# Nanobody edits against a Marinimicrobia acylphosphatase

The target is acylphosphatase from a Marinimicrobia bacterium.

Target sequence: MKSQEQSISFRVTGKVQGVWFRAFTQDKASLKNVTGWVKNESDGSVIGEAEGVNSKIEEFISLLEKGSPNSNVEHVDIEVSSDLKGYNDFHIRH

Starting nanobody, numbered sequentially along the chain: DVQLVESGGGLVQAGGSLGLSCAASGTIYFTPNYGWYRQAPGKQREMVATSKVDGEIIYADSAKGRFTISRDNAKNTVYLQMNSLKPEDTAVYYCNYKLQVTRRQTLRYWGQGTQVTVSS

Co-folded model of the target and the binder:
């Protein structure tokens, strides 16, 4: 299978704020060579964008579903795009 | 690796008909839910019709009795037959392909859209 890159936007719901979820996400993104960003939303969800090789994005999504140790992930909603944004790192937005 | 391509849009007079199609390229391992959505200028994107994997079909009130969604799973293609078109149906029409990969993980794909313009 050819390694192609994809961009996703994600929304994670559940007990995902105040549990180090954004730090977890940044760490796992770095591990998988995934770039983008992650942010807490006022409705209690965590959102972001991620770009990388297809297989690494799939692994990254599985890690989001697993969540940080003290989190309780209820749902991961992913929108897939072929339009790469060109992020160079993975950072937390406030 | 999946891409959705809509076709069949164009200009039609009120009272006329158009058939839209949306084909997925690539290998699809799961039977998806398909949807047709539309977005008119200055408005939010709205659902028009949904064909669920379990066989349920849902139409927006604005589409009932005029539009028919159908699917060909062998071709990974979803269709929208639009009859009795009105100027209010003018919009960019998008197909949508929704996979439930795990009980807690949903992936959505969108096409690029096809313009439908209904003249009076």
């Amino acid at each position: 299978m050819k390694s192609q890159e994809q961009s996703i936007s994600f929304r994670v719901t559940g007990k995902v704020q105040g549990v180090w979820f954004r730090a977890f996400t940044q760490d796992k993104a770095s591990l998988k060579n995934v770039t983008g960003w992650v942010k807490n939303e006022s409705d209690g969800s965590v959102i972001g964008e991620a770009e990388g090789v297809n297989s690494k994005i799939e692994e990254f999504i599985s890690l989001l579903e697993k969540g940080s140790p003290n989190s309780n992930v209820e749902h991961v909603d992913i929108e897939v795009s072929s339009d790469l944004k060109g992020y160079n790192d993975f950072h937390i937005r406030h | 690796d999946v891409q959705l391509v809509e076709s069949g849009g164009g200009l039609v007079q009120a009272g006329g008909s158009l058939g839209l199609s949306c084909a997925a390229s690539g290998t699809i391992y799961f039977t998806p839910n398909y949807g047709w959505y539309r977005q008119a200028p200055g408005k939010q994107r709205e659902m028009v019709a949904t064909s669920k994997v379990d066989g349920e079909i849902i139409y927006a009130d604005s589409a009932k009795g005029r539009f028919t969604i159908s699917r060909d799973n062998a071709k990974n293609t979803v269709y929208l037959q639009m009859n009795s078109l009105k100027p209010e149906d003018t919009a960019v029409y998008y197909c949508n392909y929704k996979l439930q990969v795990t009980r807690r993980q949903t992936l959505r794909y969108w096409g690029q859209g096809t313009q439908v313009t209904v003249s009076s």

All structures here are models, and every effect on binding is predicted from them rather than measured.

## The middle of the CDR3 loop

The starting nanobody has no reliable placement on the target, so its Arg104 has no assignable partners. What does R104K do?

Result: The edit is predicted to stabilize the complex, and this mutant becomes the running best. Lys104 lies against target Glu65 and Glu74, and its side chain hydrogen-bonds to the backbone of Val73. Its own backbone bonds to target His75 and pairs with Val76. Both residues are positive, so lysine's slimmer tip may be what matters.

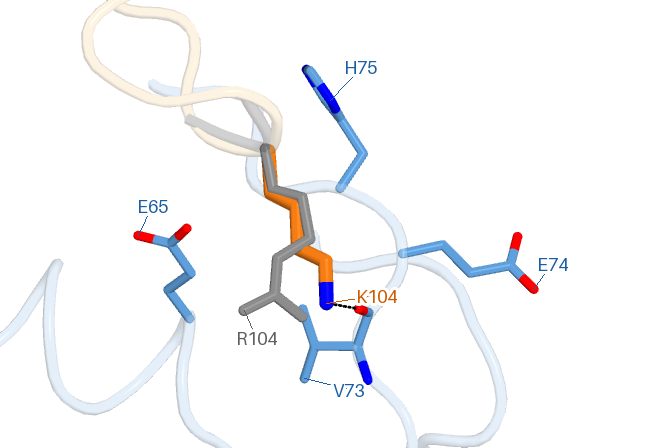
R104K near target Glu65, Val73, Glu74 and His75, with the old side chain gray, the new one orange and target residues blue. Throughout, dashed lines are the polar contacts of just the one model drawn; the text counts only contacts that most of the models share.

Binder Thr106 hydrogen-bonds to target His75 and pairs its backbone with Val76 and Ile78. What happens when it changes along with Lys104, in K104L/T106N?

Result: The modelled interface deteriorates sharply, and no dependable pose remains. Leucine lacks lysine's charge and hydrogen-bonding tip, but either edit could be responsible.

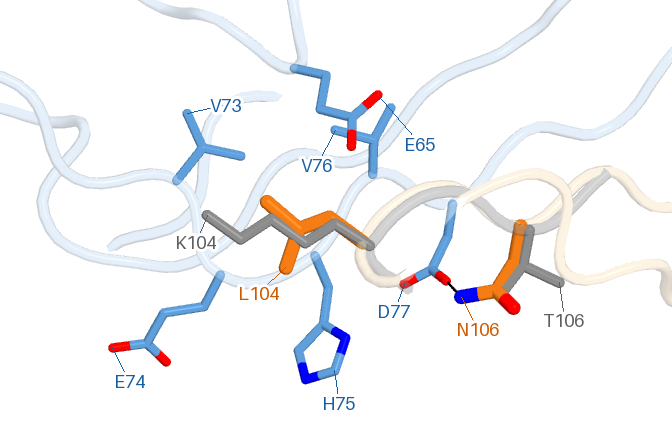
K104L/T106N beside target Glu65 and Val73 through Asp77.

Binder Arg108 forms a salt bridge with target Asp77 and backbone bonds with Ile78 and Val80, while Lys104 sits by Glu65 and Glu74. How does K104T/R108S fare?

Result: Strong destabilization is predicted, with the binder's placement uncertain. Removing positive charges that face an acidic surface is a plausible cause.

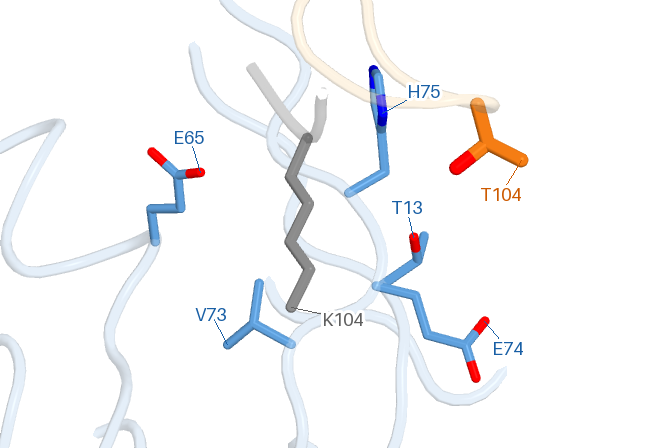
K104T laid onto the earlier design's pose, near target Thr13, Glu65, Val73, Glu74 and His75.

What if the same residues, with their acidic target partners, undergo K104I/R108S instead?

Result: The modelled interface again deteriorates greatly and has no settled pose. Isoleucine, like threonine, is branched and uncharged, but the shared R108S prevents assigning the loss to position 104.

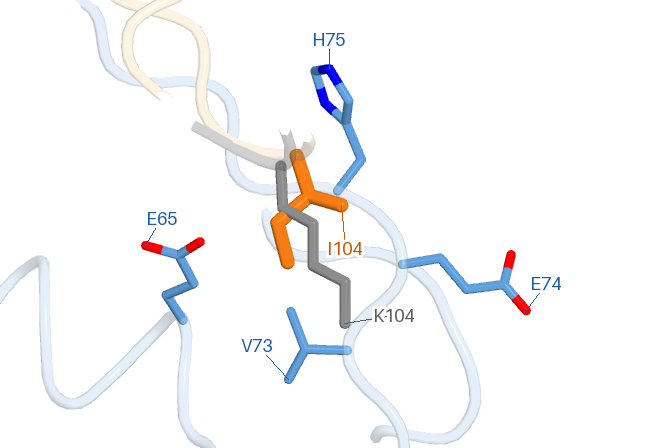
K104I near target Glu65, Val73, Glu74 and His75.

Binder Gln105 rests on target Ile61 and hydrogen-bonds to Glu65, both in a helix. What follows from Q105V?

Result: A large stabilization is predicted, giving a new running best. Val105 packs against target Ile61, Glu65 and Val76, and Lys104 gains contact with Val73. A compact, nonpolar, strand-favoring residue probably suits this space between helix and strand well enough to outweigh the lost hydrogen bond.

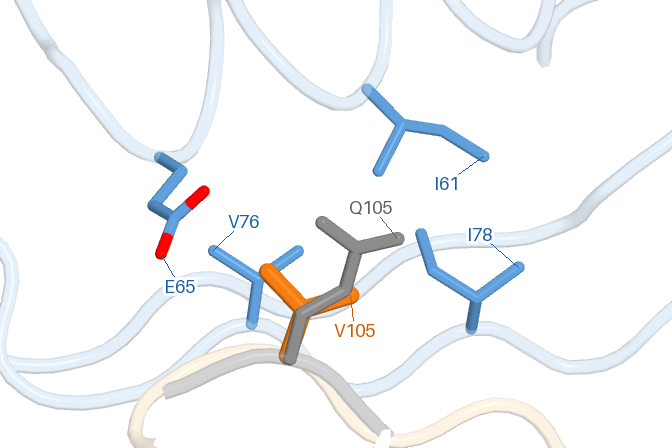
Q105V among target Ile61, Glu65, Val76 and Ile78.

Binder Arg103 only grazes target His75, while Arg108 now bridges to Glu79 and retains its backbone bonds. What is the effect of R103N/R108T?

Result: The modelled interface holds about level, and the running best stays. Asn103 brushes target Glu65, Thr108 keeps the backbone pairing without the salt bridge, and Lys104 loses its packing on Val73. The arginines seem dispensable in this combination, although the edits could offset each other.

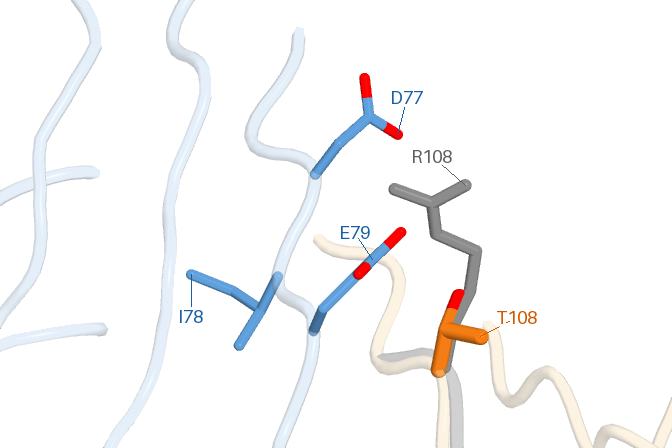
R108T beside target Asp77, Ile78 and Glu79.

Binder Lys104 packs on target Glu65, Val73 and Glu74, with hydrogen bonds to Val73, His75 and Val76. What does K104G alone do?

Result: It is predicted to destabilize the complex. Gly104 keeps only the backbone pairing with target Val76, and binder Thr102 stops packing on Glu65. The pose survives, suggesting that lysine's side chain reinforces an arrangement the backbone helps to set.

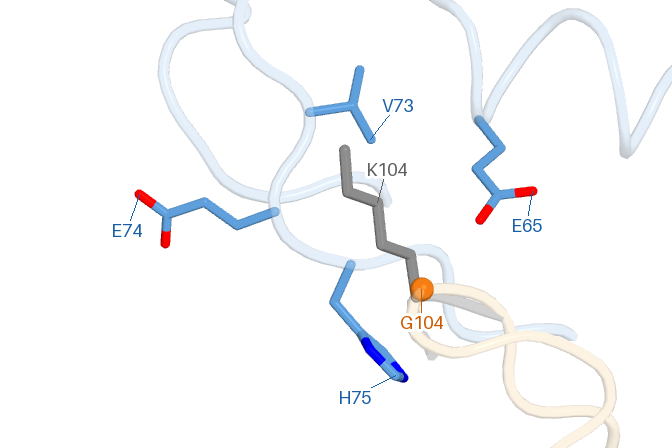
K104G near target Glu65, Val73, Glu74 and His75.

## CDR3 along the target's helix and strand

Binder Leu99 makes no lasting target contact, and Leu107 rests on target Ile78. How does L99V/L107Y compare?

Result: The modelled interface improves, and both edits enter the running best. Tyr107 spans target Ile61, Ile78 and Val80, while Val99 remains out of contact and binder Thr102 loses its packing on Glu65. Broader coverage of this hydrophobic patch is the likely benefit, though neither edit is tested alone.

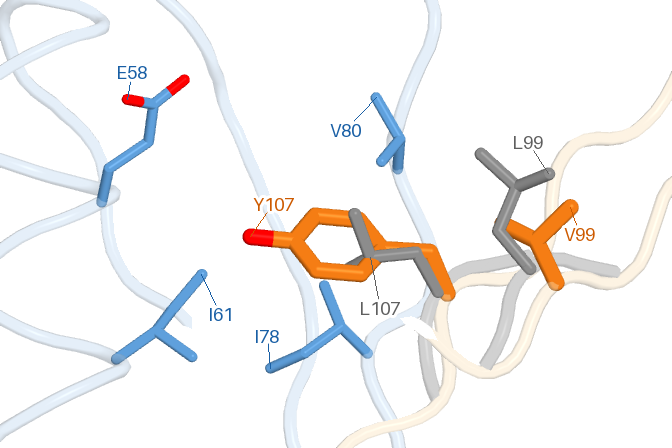
L99V/L107Y, with target Glu58, Ile61, Ile78 and Val80.

Binder Thr102 hydrogen-bonds to target Glu65. What comes of T102A?

Result: The complex is predicted to be less stable. Ala102 makes only glancing contact with that glutamate, probably because it has no hydroxyl to offer the carboxylate.

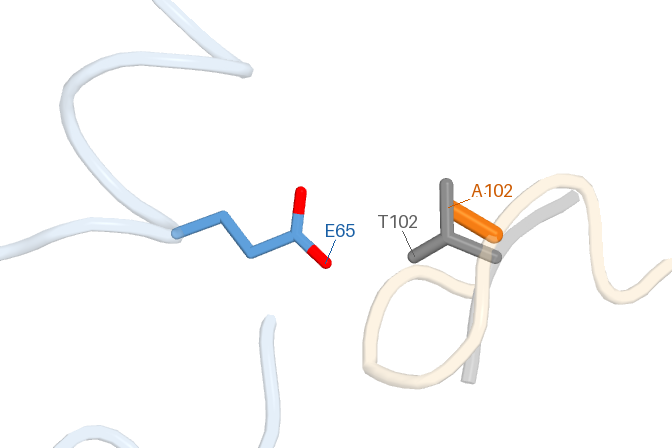
T102A beside target Glu65.

In the running best, Val105 packs on target Glu65 and Val76. How does the site respond to V105F?

Result: The modelled interface deteriorates markedly. Phe105 also reaches target Ile61, binder Thr106 touches Asp77, and Arg108 bridges to Glu79. However, Thr102 loses its bond to target Glu65 and Tyr107 leaves Val80, suggesting that the ring displaces its neighbors.

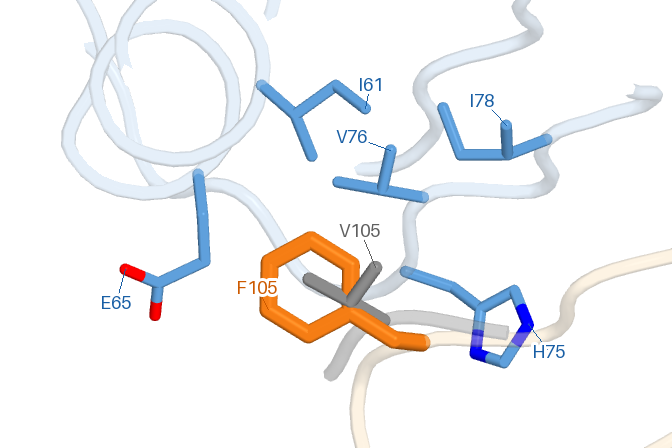
V105F among target Ile61, Glu65, His75, Val76 and Ile78.

The binder's Thr102 and Thr106 hydrogen-bond to target Glu65 and His75, respectively. What does T102A/T106H do?

Result: This mutant is predicted to destabilize the complex. Both bonds disappear, although His106 keeps the backbone pairing. Binder Lys104 trades its backbone bond to His75 for one to Glu65, Val105 touches Ile61, and Arg108 gains packing on Glu79 but loses its Asp77 salt bridge. Since T102A is unfavorable alone, histidine's share is unclear.

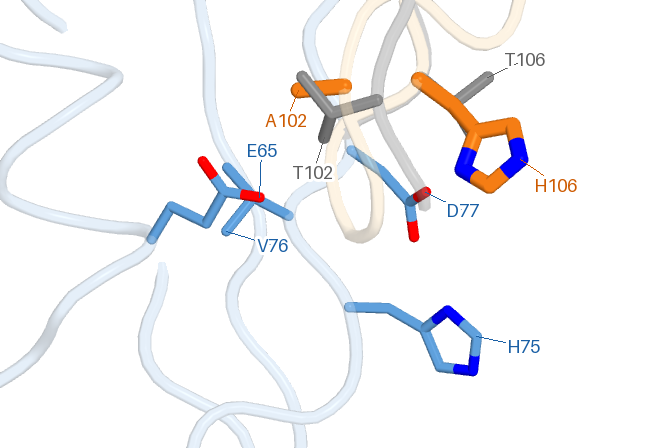
T102A/T106H with target Glu65, His75, Val76 and Asp77.

What about V105Y, replacing the valine that lies against target Glu65 and Val76?

Result: The predicted destabilization is large. Tyr105 adds contact with target Ile61, Arg103's backbone bonds to His75, and Lys104 bridges to Glu65. Yet the Thr102 bond to Glu65 and Tyr107's packing on Val80 vanish, as with phenylalanine, again pointing to crowding. Binder Asp1 also approaches the like-charged target Glu58.

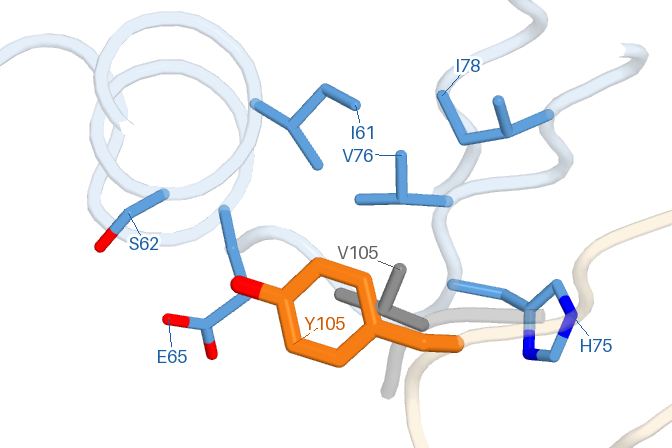
V105Y among target Ile61, Ser62, Glu65, His75, Val76 and Ile78.

Binder Thr106 bonds to target His75 and pairs with Val76 and Ile78. How does T106Y fare?

Result: The modelled interface deteriorates. Tyr106 keeps the pairing but packs on His75 without hydrogen-bonding to it. Binder Val105 gains contact with target Ile61, while Lys104 loses its His75 bond and Arg108 its Asp77 bridge. Threonine's short reach probably places a hydroxyl where a ring cannot.

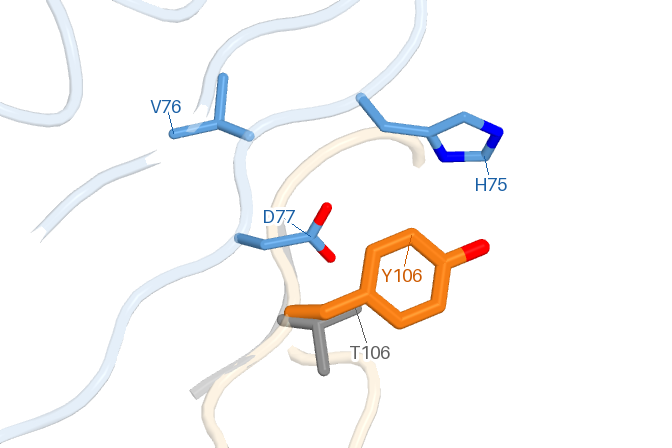
T106Y beside target His75, Val76 and Asp77.

Binder Tyr109 lies against target Val80. What changes with Y109R?

Result: Lower stability is predicted. Arg109 still touches Val80, and binder Thr102 regains packing on Glu65, so the contacts do not explain the decline. A flat ring may simply cover the valine better than a flexible, charged chain.

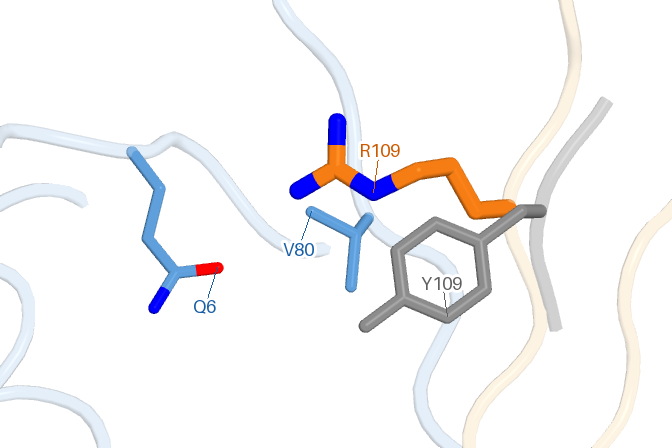
Y109R near target Gln6 and Val80.

How does V105W affect the spot where the binder meets target Glu65 and Val76?

Result: The modelled interface deteriorates severely, leaving no trustworthy pose. Together with phenylalanine and tyrosine, tryptophan suggests that this space is too tight for aromatic side chains.

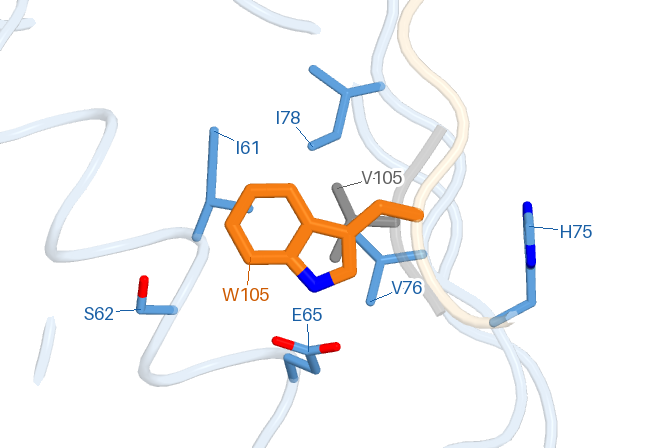
V105W with target Ile61, Ser62, Glu65, His75, Val76 and Ile78.

## CDR1, CDR2 and the base of CDR3

Tyr29, in the binder's CDR1, has no persistent target contact. What does Y29T do?

Result: The edit is predicted to stabilize the complex and joins the running best. Thr29 makes no steady contact either, so any benefit is presumably indirect.

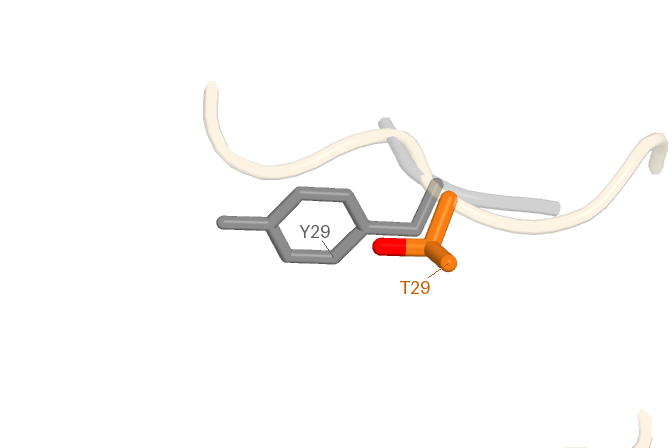
Y29T, with no target residue close enough to draw.

Binder Arg108 now packs against and forms salt bridges with target Asp77 and Glu79. What follows from R108N?

Result: The modelled interface deteriorates. Asn108 retains backbone bonds to target Ile78 and Val80 and touches Glu79, but the salt bridges are gone. Charge pairing probably helps here, although the neutral outcome of R103N/R108T suggests it is not essential.

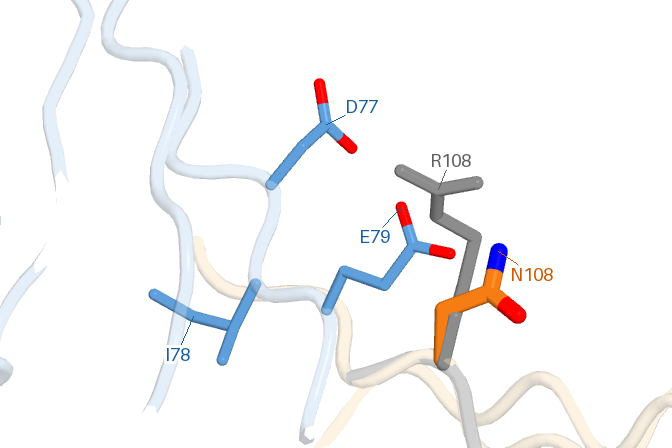
R108N beside target Asp77, Ile78 and Glu79.

Neither Thr31 in the binder's CDR1 nor Glu56 in its CDR2 steadily touches the target. How does T31D/E56D compare?

Result: Predicted stability is essentially unchanged, and the edits are not kept. Both aspartates also lack lasting target contacts, which fits the outcome.

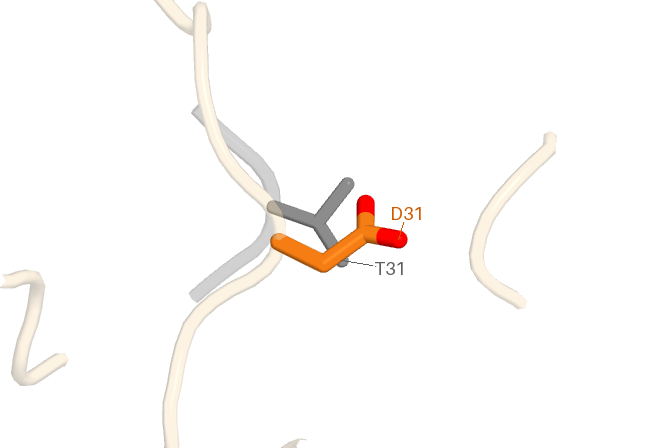
T31D, with no target residue near enough to show.

What does Y109L do where the binder's tyrosine covers target Val80?

Result: It is predicted to destabilize the complex. Leu109 still packs on Val80, so the contacts again offer no clear cause. With arginine also falling short, the aromatic shape may matter more than hydrophobicity alone.

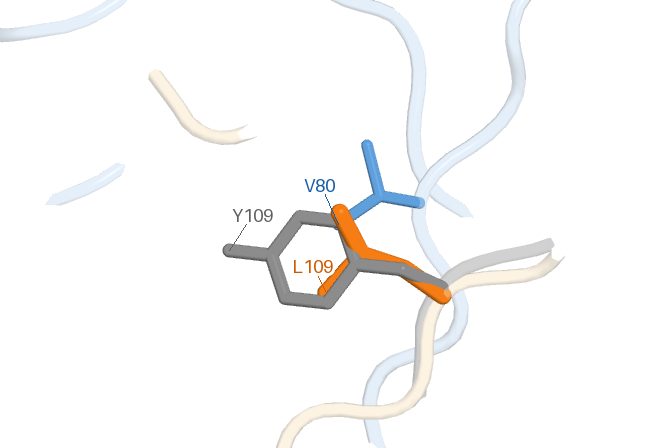
Y109L beside target Val80.

## What this target wants from a binder

The best design overall carries Y29T/L99V/R104K/Q105V/L107Y. Its modelled interface is confidently placed and greatly improved over the start.

Final sequence: DVQLVESGGGLVQAGGSLGLSCAASGTITFTPNYGWYRQAPGKQREMVATSKVDGEIIYADSAKGRFTISRDNAKNTVYLQMNSLKPEDTAVYYCNYKVQVTRKVTYRYWGQGTQVTVSS

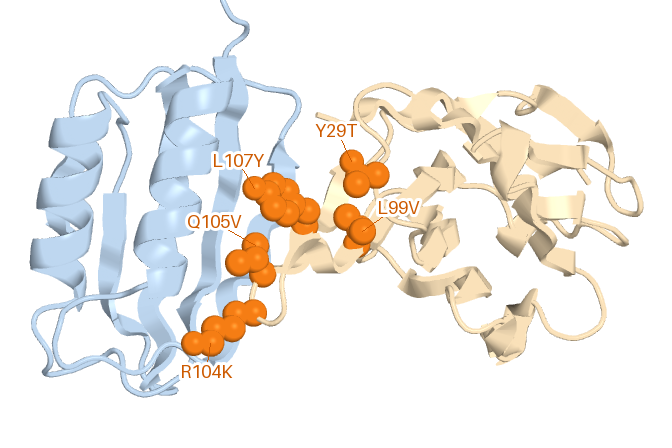
The whole final complex, with the target pale blue, the binder pale orange and side chains that differ from the start as orange spheres.

The predictions favor a CDR3 that runs along the target's strand, with the backbones of binder residues 104, 106 and 108 pairing with target Val76, Ile78 and Val80.

On that frame, they favor threonines at binder positions 102 and 106 for hydrogen bonds to target Glu65 and His75, and lysine at 104 beside Glu65, Val73 and Glu74. Compact valine suits 105, while tyrosine at 107 appears to suit the patch of target Ile61, Ile78 and Val80. Arginine at 108 complements target Asp77 and Glu79, and tyrosine at 109 covers Val80. The binder's framework Trp110, never varied, packs on and hydrogen-bonds to Glu79. Away from the interface, threonine is preferred to tyrosine at 29, for unclear reasons.

Above all, the models argue against aromatic rings at binder position 105. They also disfavor replacing Lys104, removing the hydroxyl at 102, a bulky ring at 106, asparagine at 108, and arginine or leucine at 109.